Designing a minibinder for glycine cleavage system H protein

The target is glycine cleavage system H protein: MTEINQNYLYTDSNLWVEVKGNIARVGIDDYSQDEFGEIVYVDLPKLEQEYAKDDEICVIESVKTASDIYTPLSGKVVKINQQLLDNPKLINESCYDKGWLFEIEIADLDELKSLINPQDYQSYVS

The starting binder is: SREERELNRFYRRLRGLRREDRMELIRIAYEIRQAVERGEIDEEEFQRRFEELERKLEEFRRRARAEQ

Modelled complex:
Amino acid sequence: MTEINQNYLYTDSNLWVEVKGNIARVGIDDYSQDEFGEIVYVDLPKLEQEYAKDDEICVIESVKTASDIYTPLSGKVVKINQQLLDNPKLINESCYDKGWLFEIEIADLDELKSLINPQDYQSYVS
Amino acid sequence: SREERELNRFYRRLRGLRREDRMELIRIAYEIRQAVERGEIDEEEFQRRFEELERKLEEFRRRARAEQ
């Protein structure tokens, strides 16, 4: 039973992306947080660092496993969710809202074309 | 519980360690929590295991510093 947000875009690696102008906020979806189990540690990207699409950018560590998160978009990290440093379980509790990971200033808007709209994503994760 | 709170605080102390070392500490901490939740260990045994966990953390911190 996978819950998704109809206002976001998605990736085939189960990330959600909220686009506001040239800024994208990124997190993991309900499927991923459920598959990880209890998340206890997050390694967030460095502010002001530039990344290329598909670069490693975060690490999420749960009681079961550690997983690398790859950025869905090229750009510069302009914000990180510092609450996750002390409270990584926010990802489990509120993956679409309080559990966001980072915000990136989008360097290449054409990359948005590869993201999955919520209607198609709903079919993919159902 | 107080034991669960101590273990949750322990996770915040893993910064700077090698990934493999963090995952080992996470696994051990989880095993201790499971034992508490199942009633398999009492408070005295929890403290003994938690002290061992803390000693291992300090060893891994020394390892991480030596690599810098």

All structures and binding outcomes here are computed by a model, and none has been measured in an experiment.

1. What do I26->L and Y30->L, both in the binder's second helix, do to the starting design? The modelled interaction gets weaker. I26 originally rests against target V40 and Y30 against target V63, but the model finds no reliable placement for the new design. Leucine is hydrophobic too, so shape may matter at one or both sites. The starting design remains the parent sequence, the best so far and the basis for the next replacements.

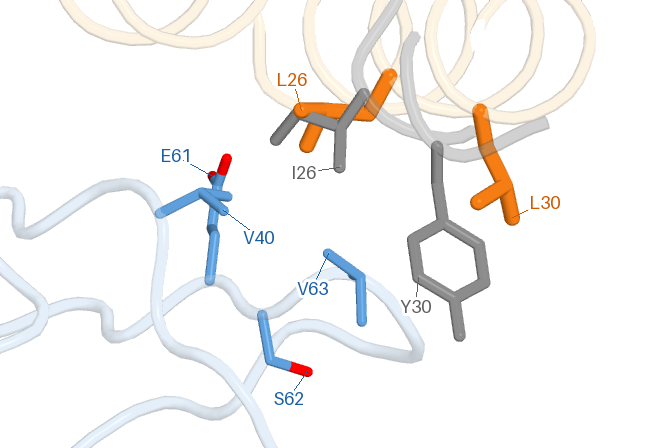
I26->L and Y30->L near target V40 and V63, with old side chains in gray, new ones in orange and target residues in blue. In every panel, a dashed line is a polar contact in that particular model; the text follows the consensus of the predictions, so the two can differ.

2. How does the binder fare with R12->G in its first helix and E59->A in its third? It is predicted to bind more tightly. R12 gives a hydrogen bond to the backbone of target D86, which glycine loses, and binder position 59 has no lasting contact before or after. The contacts do not explain the gain, though that hydrogen bond is evidently dispensable. Both replacements enter the parent sequence.

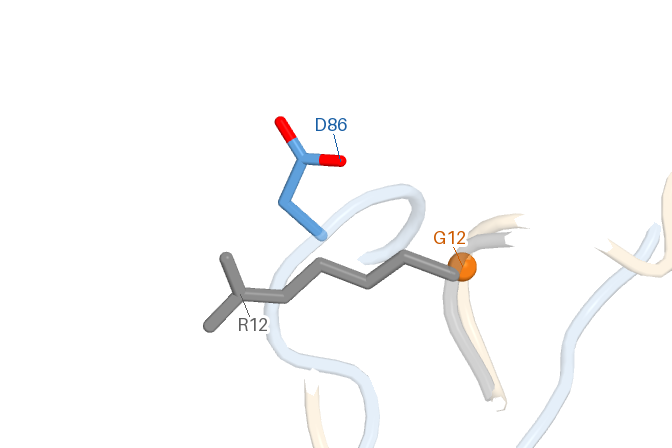
R12->G beside target D86.

3. Suppose the binder takes R15->Y, in the loop after its first helix, and R19->H, in its second helix: what follows? By the model, it is far less likely to bind. In the parent sequence, R15 lies against target Y41, hydrogen-bonds to it and to the backbones of V42 and L85, and forms a salt bridge with D43. Binder R19 pairs with target D68. Neither tyrosine nor mostly neutral histidine offers the same positive charge, which may be why the complex becomes uncertain. The pair is dropped.

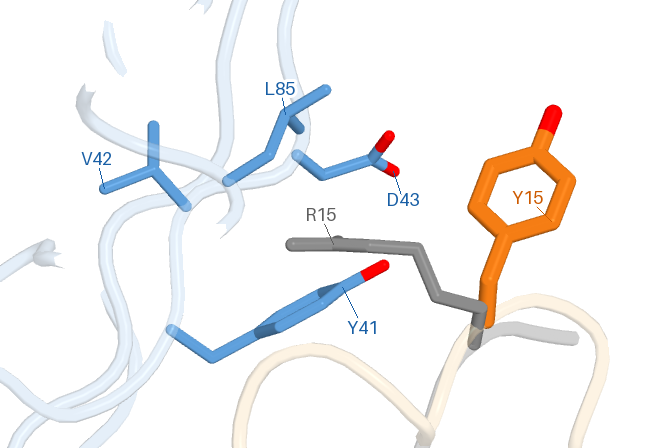
R15->Y among target Y41, V42, D43 and L85.

4. What about R19->Y by itself? The predicted effect is strongly negative, and the model cannot place the binder with any assurance. Tyrosine cannot make the arginine's salt bridge to target D68, and it brings a rigid ring where there was a flexible chain. Since nothing else changes, the loss belongs to position 19, probably through charge, shape or both. R19 stays.

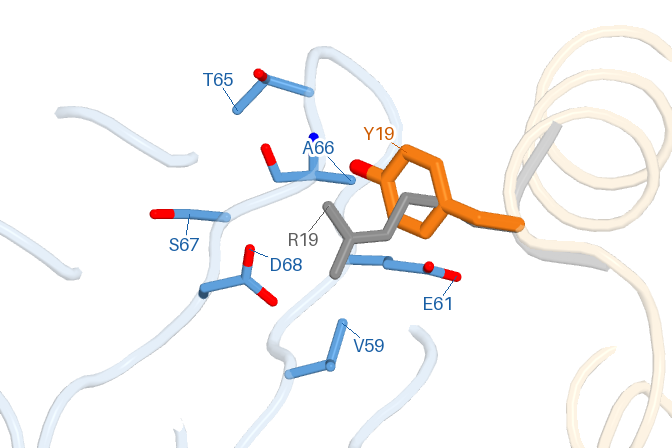
R19->Y near target E61 and D68, with the variant laid onto the earlier design's pose.

5. Where do Y11->K in the first helix and Y30->N in the second take the binder? This design is expected to be a much weaker binder. The two tyrosines cover target V40 and V63, respectively, and without them no dependable complex emerges. A charged lysine and a small polar asparagine are plausibly poor partners for valines, although their effects cannot be separated. The parent sequence is unchanged.

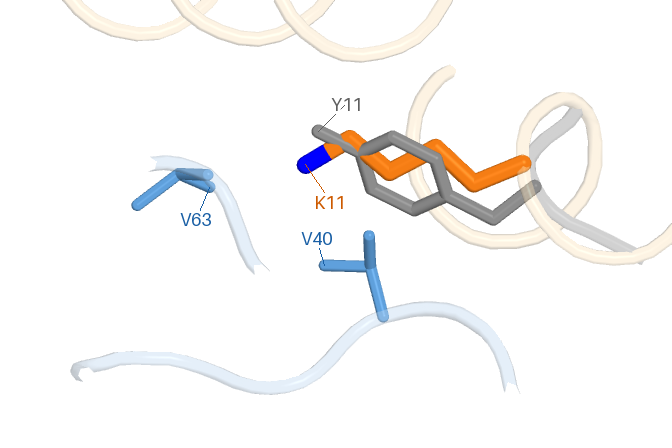
Y11->K near target V40 and V63, shown by overlaying the variant on the earlier pose.

6. And if the second helix carries two new lysines, R22->K and I26->K? The modelled interaction gets much weaker, leaving the binder's position unresolved. R22 normally lies along target Y41 and E61 and forms a salt bridge with the latter. Lysine keeps the charge but lacks arginine's flat, hydrogen-bonding guanidinium group, while at binder position 26 it would put a charge against target V40. Either could be responsible, and neither is kept.

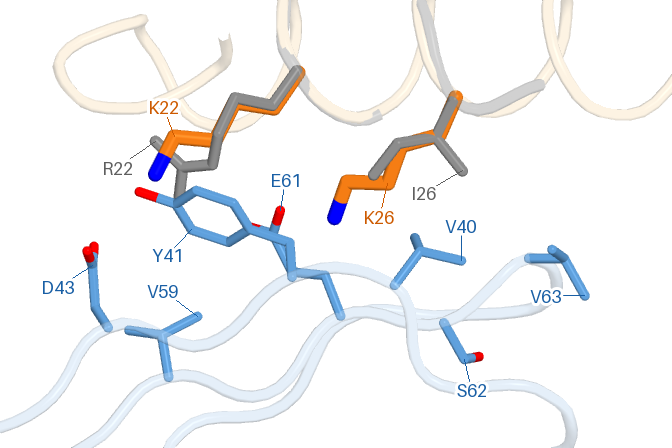
I26->K and R22->K near target V40, Y41 and E61, with the variant superimposed on the earlier pose.

7. What comes of F10->V in the first helix together with R33->L in the second? The model finds this design more likely to bind. Binder position 10 makes no steady contact in either form, and L33 gives up the arginine's salt bridge to target E38. Elsewhere, binder R22 gains a salt bridge to target D43. A small shift toward that acid may help, but neither replacement can be credited alone. Both are carried forward.

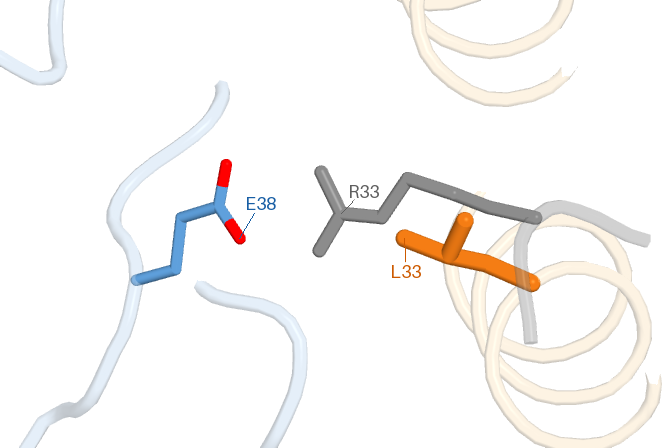
R33->L beside target E38.

8. How do Y11->R and R22->K, one in each of the first two helices, work out? The design is predicted to bind far more weakly, and its orientation is uncertain. In the parent sequence, Y11 covers target V40, while R22 leans on target Y41 and bridges to D43 and E61. Arginine is an unlikely partner for a valine, and lysine may span the acids less well. Both replacements are set aside.

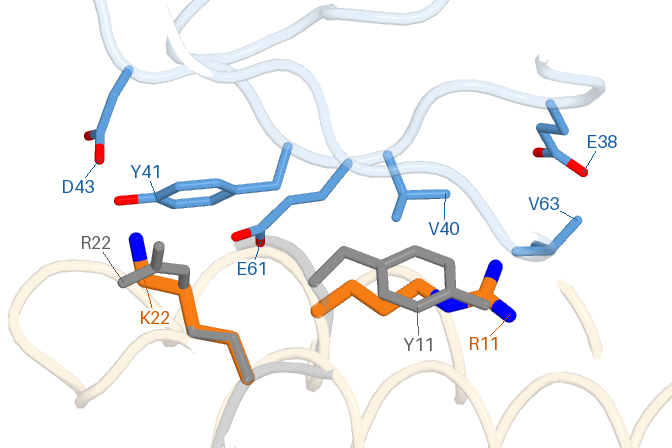
Y11->R and R22->K near target V40, Y41, D43 and E61, with the variant placed on the earlier pose.

9. Does R27->F, in the second helix, make a difference? Predicted binding stays about the same. Neither the arginine nor the phenylalanine holds a steady contact with the target in this design, so the large change in chemistry seems to have nothing to act on. The parent sequence keeps R27.

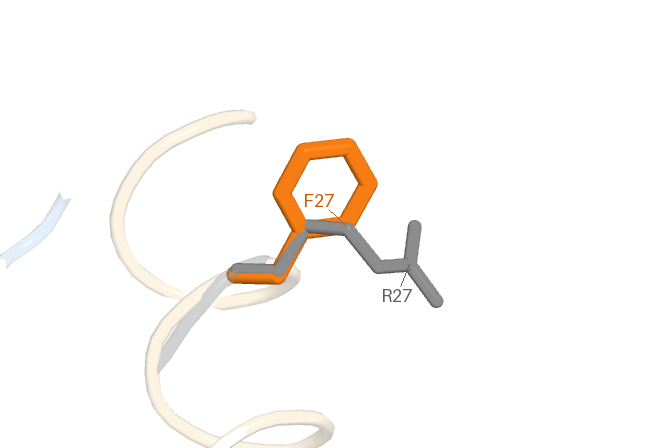
R27->F, with no target residue near enough to be drawn.

10. What happens with Y30->H alone, farther along the same helix? The modelled interaction gets stronger. Histidine rests against target V63 just as tyrosine does, so the contacts give no clear reason. A smaller flat ring may fit this loop better. Leucine and asparagine here belong to designs that fare worse, which is compatible with a preference for a ring, but each comes with another replacement. H30 joins the parent sequence.

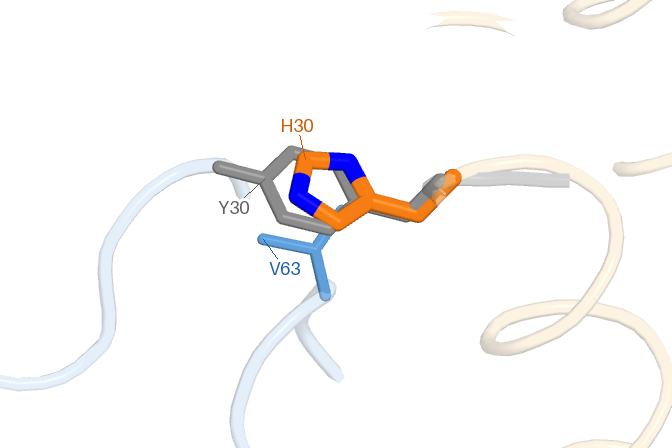
Y30->H against target V63.

11. What does the model make of E43->D in the binder's third helix? The predicted effect is essentially nil. The replacement shortens the side chain by one carbon and keeps its negative charge, and neither version engages the target. Little change is what one would expect of so mild a swap away from the interface. The binder retains E43.

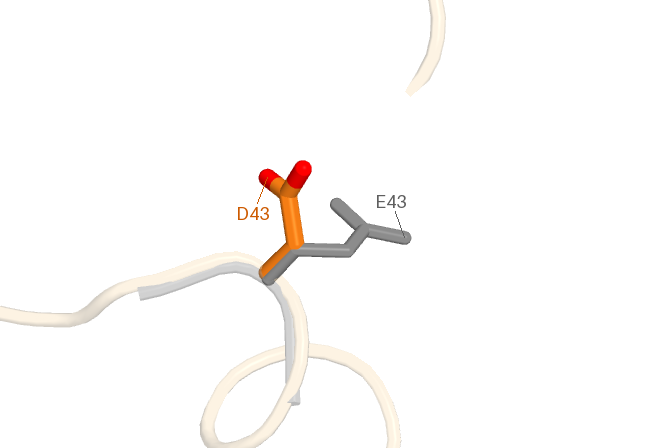
Binder E43->D, with no target residue close enough to appear.

12. What if loop replacement R15->M is combined with R22->M in the second helix? The result is expected to be a far weaker binder, with no well-defined complex. Both arginines lie against target Y41. R15 also hydrogen-bonds to that tyrosine and the V42 backbone and pairs with target D43, while R22 pairs with target E61. Methionine is long and flexible but uncharged, so length alone seems insufficient at one or both positions. The arginines remain.

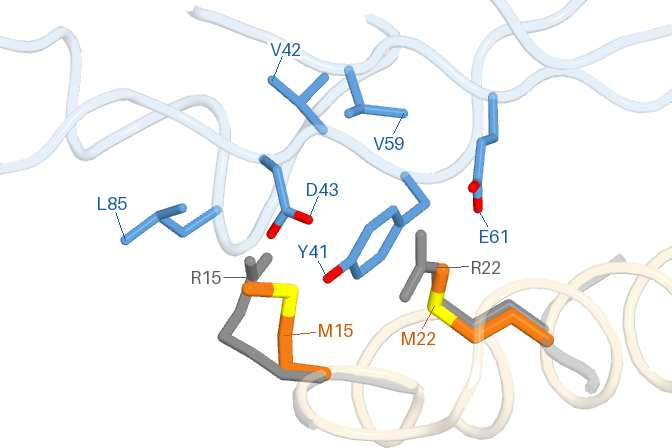
R15->M and R22->M near target Y41, D43 and E61, with the variant overlaid on the earlier pose.

13. How does R22->Y fare on its own? The model makes this design much less likely to bind and settles on no arrangement for it. A tyrosine could in principle stack with target Y41, but it cannot supply the salt bridge to target E61. This isolates position 22 as sensitive. Together with the lysine and methionine designs, it suggests a need for both arginine's charge and its shape. R22 is retained.

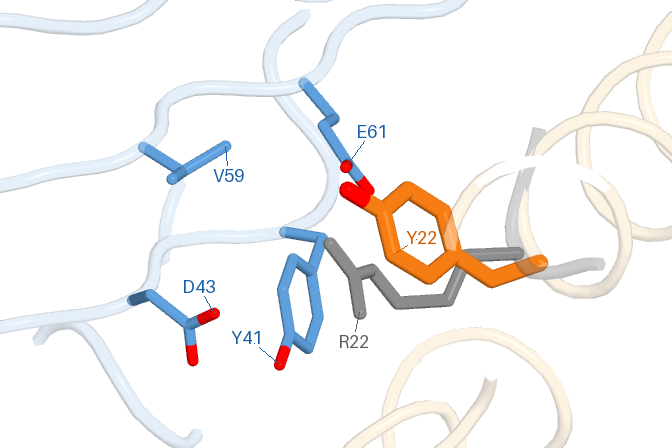
R22->Y near target Y41, D43 and E61, with the variant set onto the earlier pose.

14. What is the result of pairing R15->M with R22->Y? Again the predicted effect is strongly negative. The binder loses the charges that face target D43 and E61, along with the arginines flanking target Y41, and its placement becomes unreliable. Because R22->Y alone produces a large drop, this design says little about position 15. The parent sequence stands.

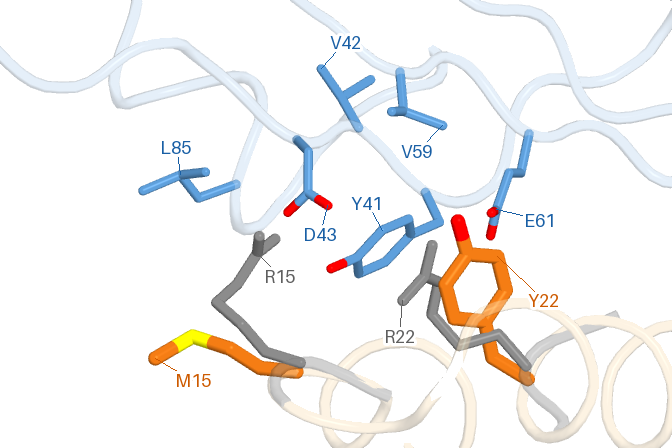
R15->M and R22->Y around target Y41, D43 and E61, shown with the variant in the earlier pose.

15. What follows from Y11->F in the first helix and R19->A in the second? Much weaker binding is predicted, with no trustworthy structure for the complex. Phenylalanine keeps the ring that meets target V40 and loses only a hydroxyl. Alanine removes the charge of R19, which in the current parent sequence reaches both target E61 and D68. Given the R19->Y result, alanine is the likelier cause, though the hydroxyl may matter too. Neither replacement is adopted.

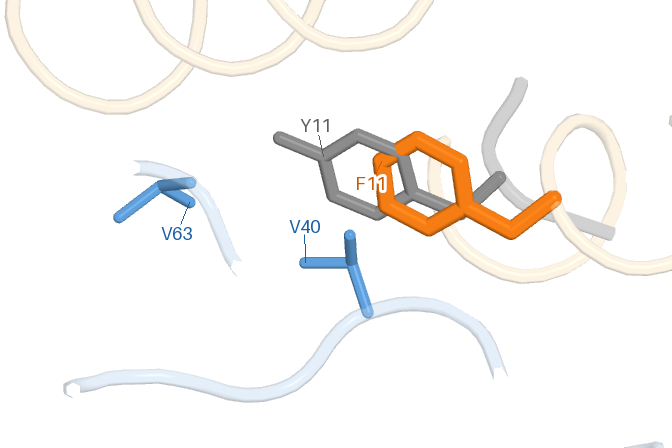
Y11->F near target V40 and V63.

16. How does the binder respond to Y11->N with R22->H? By the model, it becomes far less likely to bind, and where it would sit is unclear. Asparagine offers little nonpolar surface for target V40. Histidine is shorter than arginine and mostly neutral, so it probably cannot maintain the salt bridge to target E61 while lying against Y41. Position 22 could account for the loss by itself. This pair is also discarded.

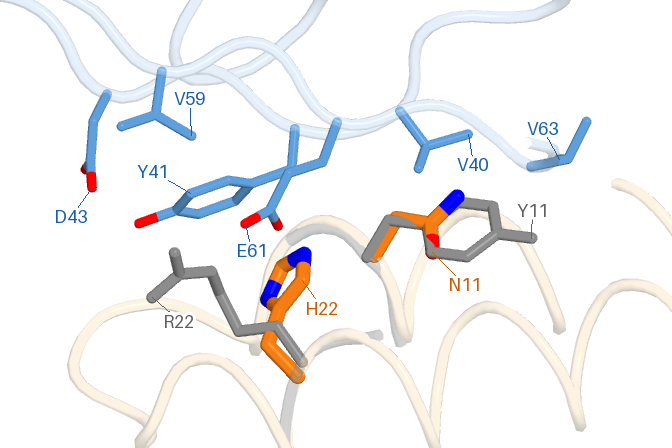
R22->H and Y11->N near target V40, Y41 and E61, with the variant laid over the earlier pose.

17. What do Y11->M in the first helix and R15->V in the adjoining loop bring? The modelled interaction weakens sharply, and no convincing placement remains. Methionine is hydrophobic enough for target V40 but lacks tyrosine's flat ring. Valine can reproduce neither the hydrogen bonds from R15 to target Y41 and V42 nor its salt bridge to D43. Losing that network is a plausible cause, though it is not isolated. Y11 and R15 stay.

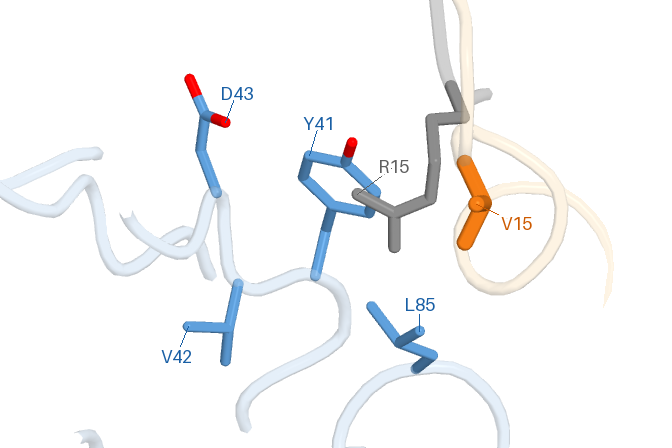
R15->V beside target Y41, V42 and D43.

18. What happens when L7->I in the first helix accompanies R27->F in the second? This design is expected to be a stronger binder. Binder position 7 has no steady contact either way, but F27, unlike R27, now nestles against target V63 and K64. Binder E4 also no longer sits close to the like-charged target E38. The ring probably adds useful nonpolar contact, yet it makes no difference in design 9, so I7 or the H30 acquired since then may help position it. Both replacements are kept.

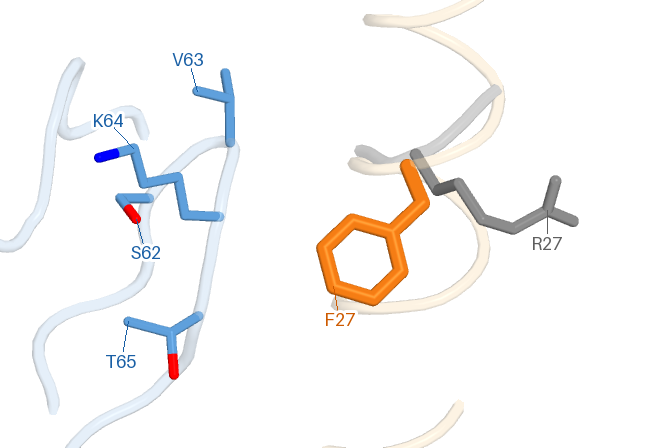
R27->F beside target S62, V63, K64 and T65.

The best design overall is design 18, which carries L7->I, F10->V, R12->G, R27->F, Y30->H, R33->L and E59->A. It is predicted to bind much more tightly than the start, and the model is confident of its interface.

Its sequence is: SREEREINRVYGRLRGLRREDRMELIFIAHEILQAVERGEIDEEEFQRRFEELERKLEAFRRRARAEQ

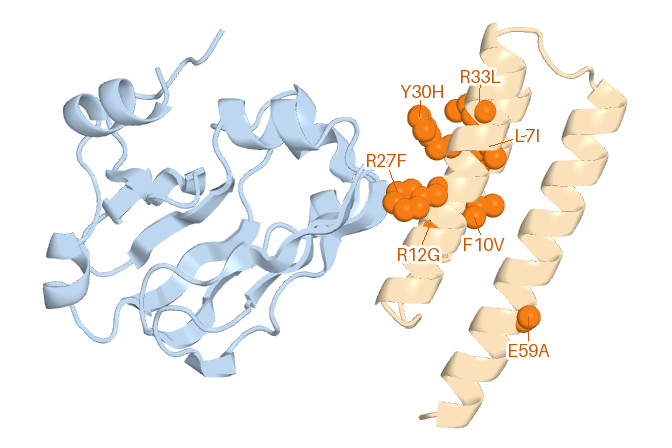
The whole final complex, with the target in pale blue, the binder in pale orange and side chains that differ from the start as orange spheres.

What, then, does this target want from a binder? The predictions favor arginines facing its acidic strands. Binder R15 meets target Y41, the V42 backbone and D43; R19 pairs with target D68; and R22 lies against target Y41 while bridging to D43 and E61. Single replacements support the importance of R19 and R22, whereas the case for R15 rests on its contacts and on paired replacements.

Beside these charges, the predictions favor nonpolar and ring-shaped side chains. Binder Y11 and I26 cover target V40, L14 meets target Y41, and M23 rests on target E61, T65 and A66. Binder I26, F27 and H30 gather around target V63, with F27 also reaching K64. Histidine is preferred to tyrosine at position 30, while Y11 and I26 change only in pairs and L14 and M23 are untested.

The model argues against replacing the three arginines, even with lysine at position 22, and against putting charged or small polar side chains opposite target V40 and V63. Not every polar contact needs preserving, however: predicted binding improves in designs that give up those from binder R12 to target D86 and from binder R33 to target E38.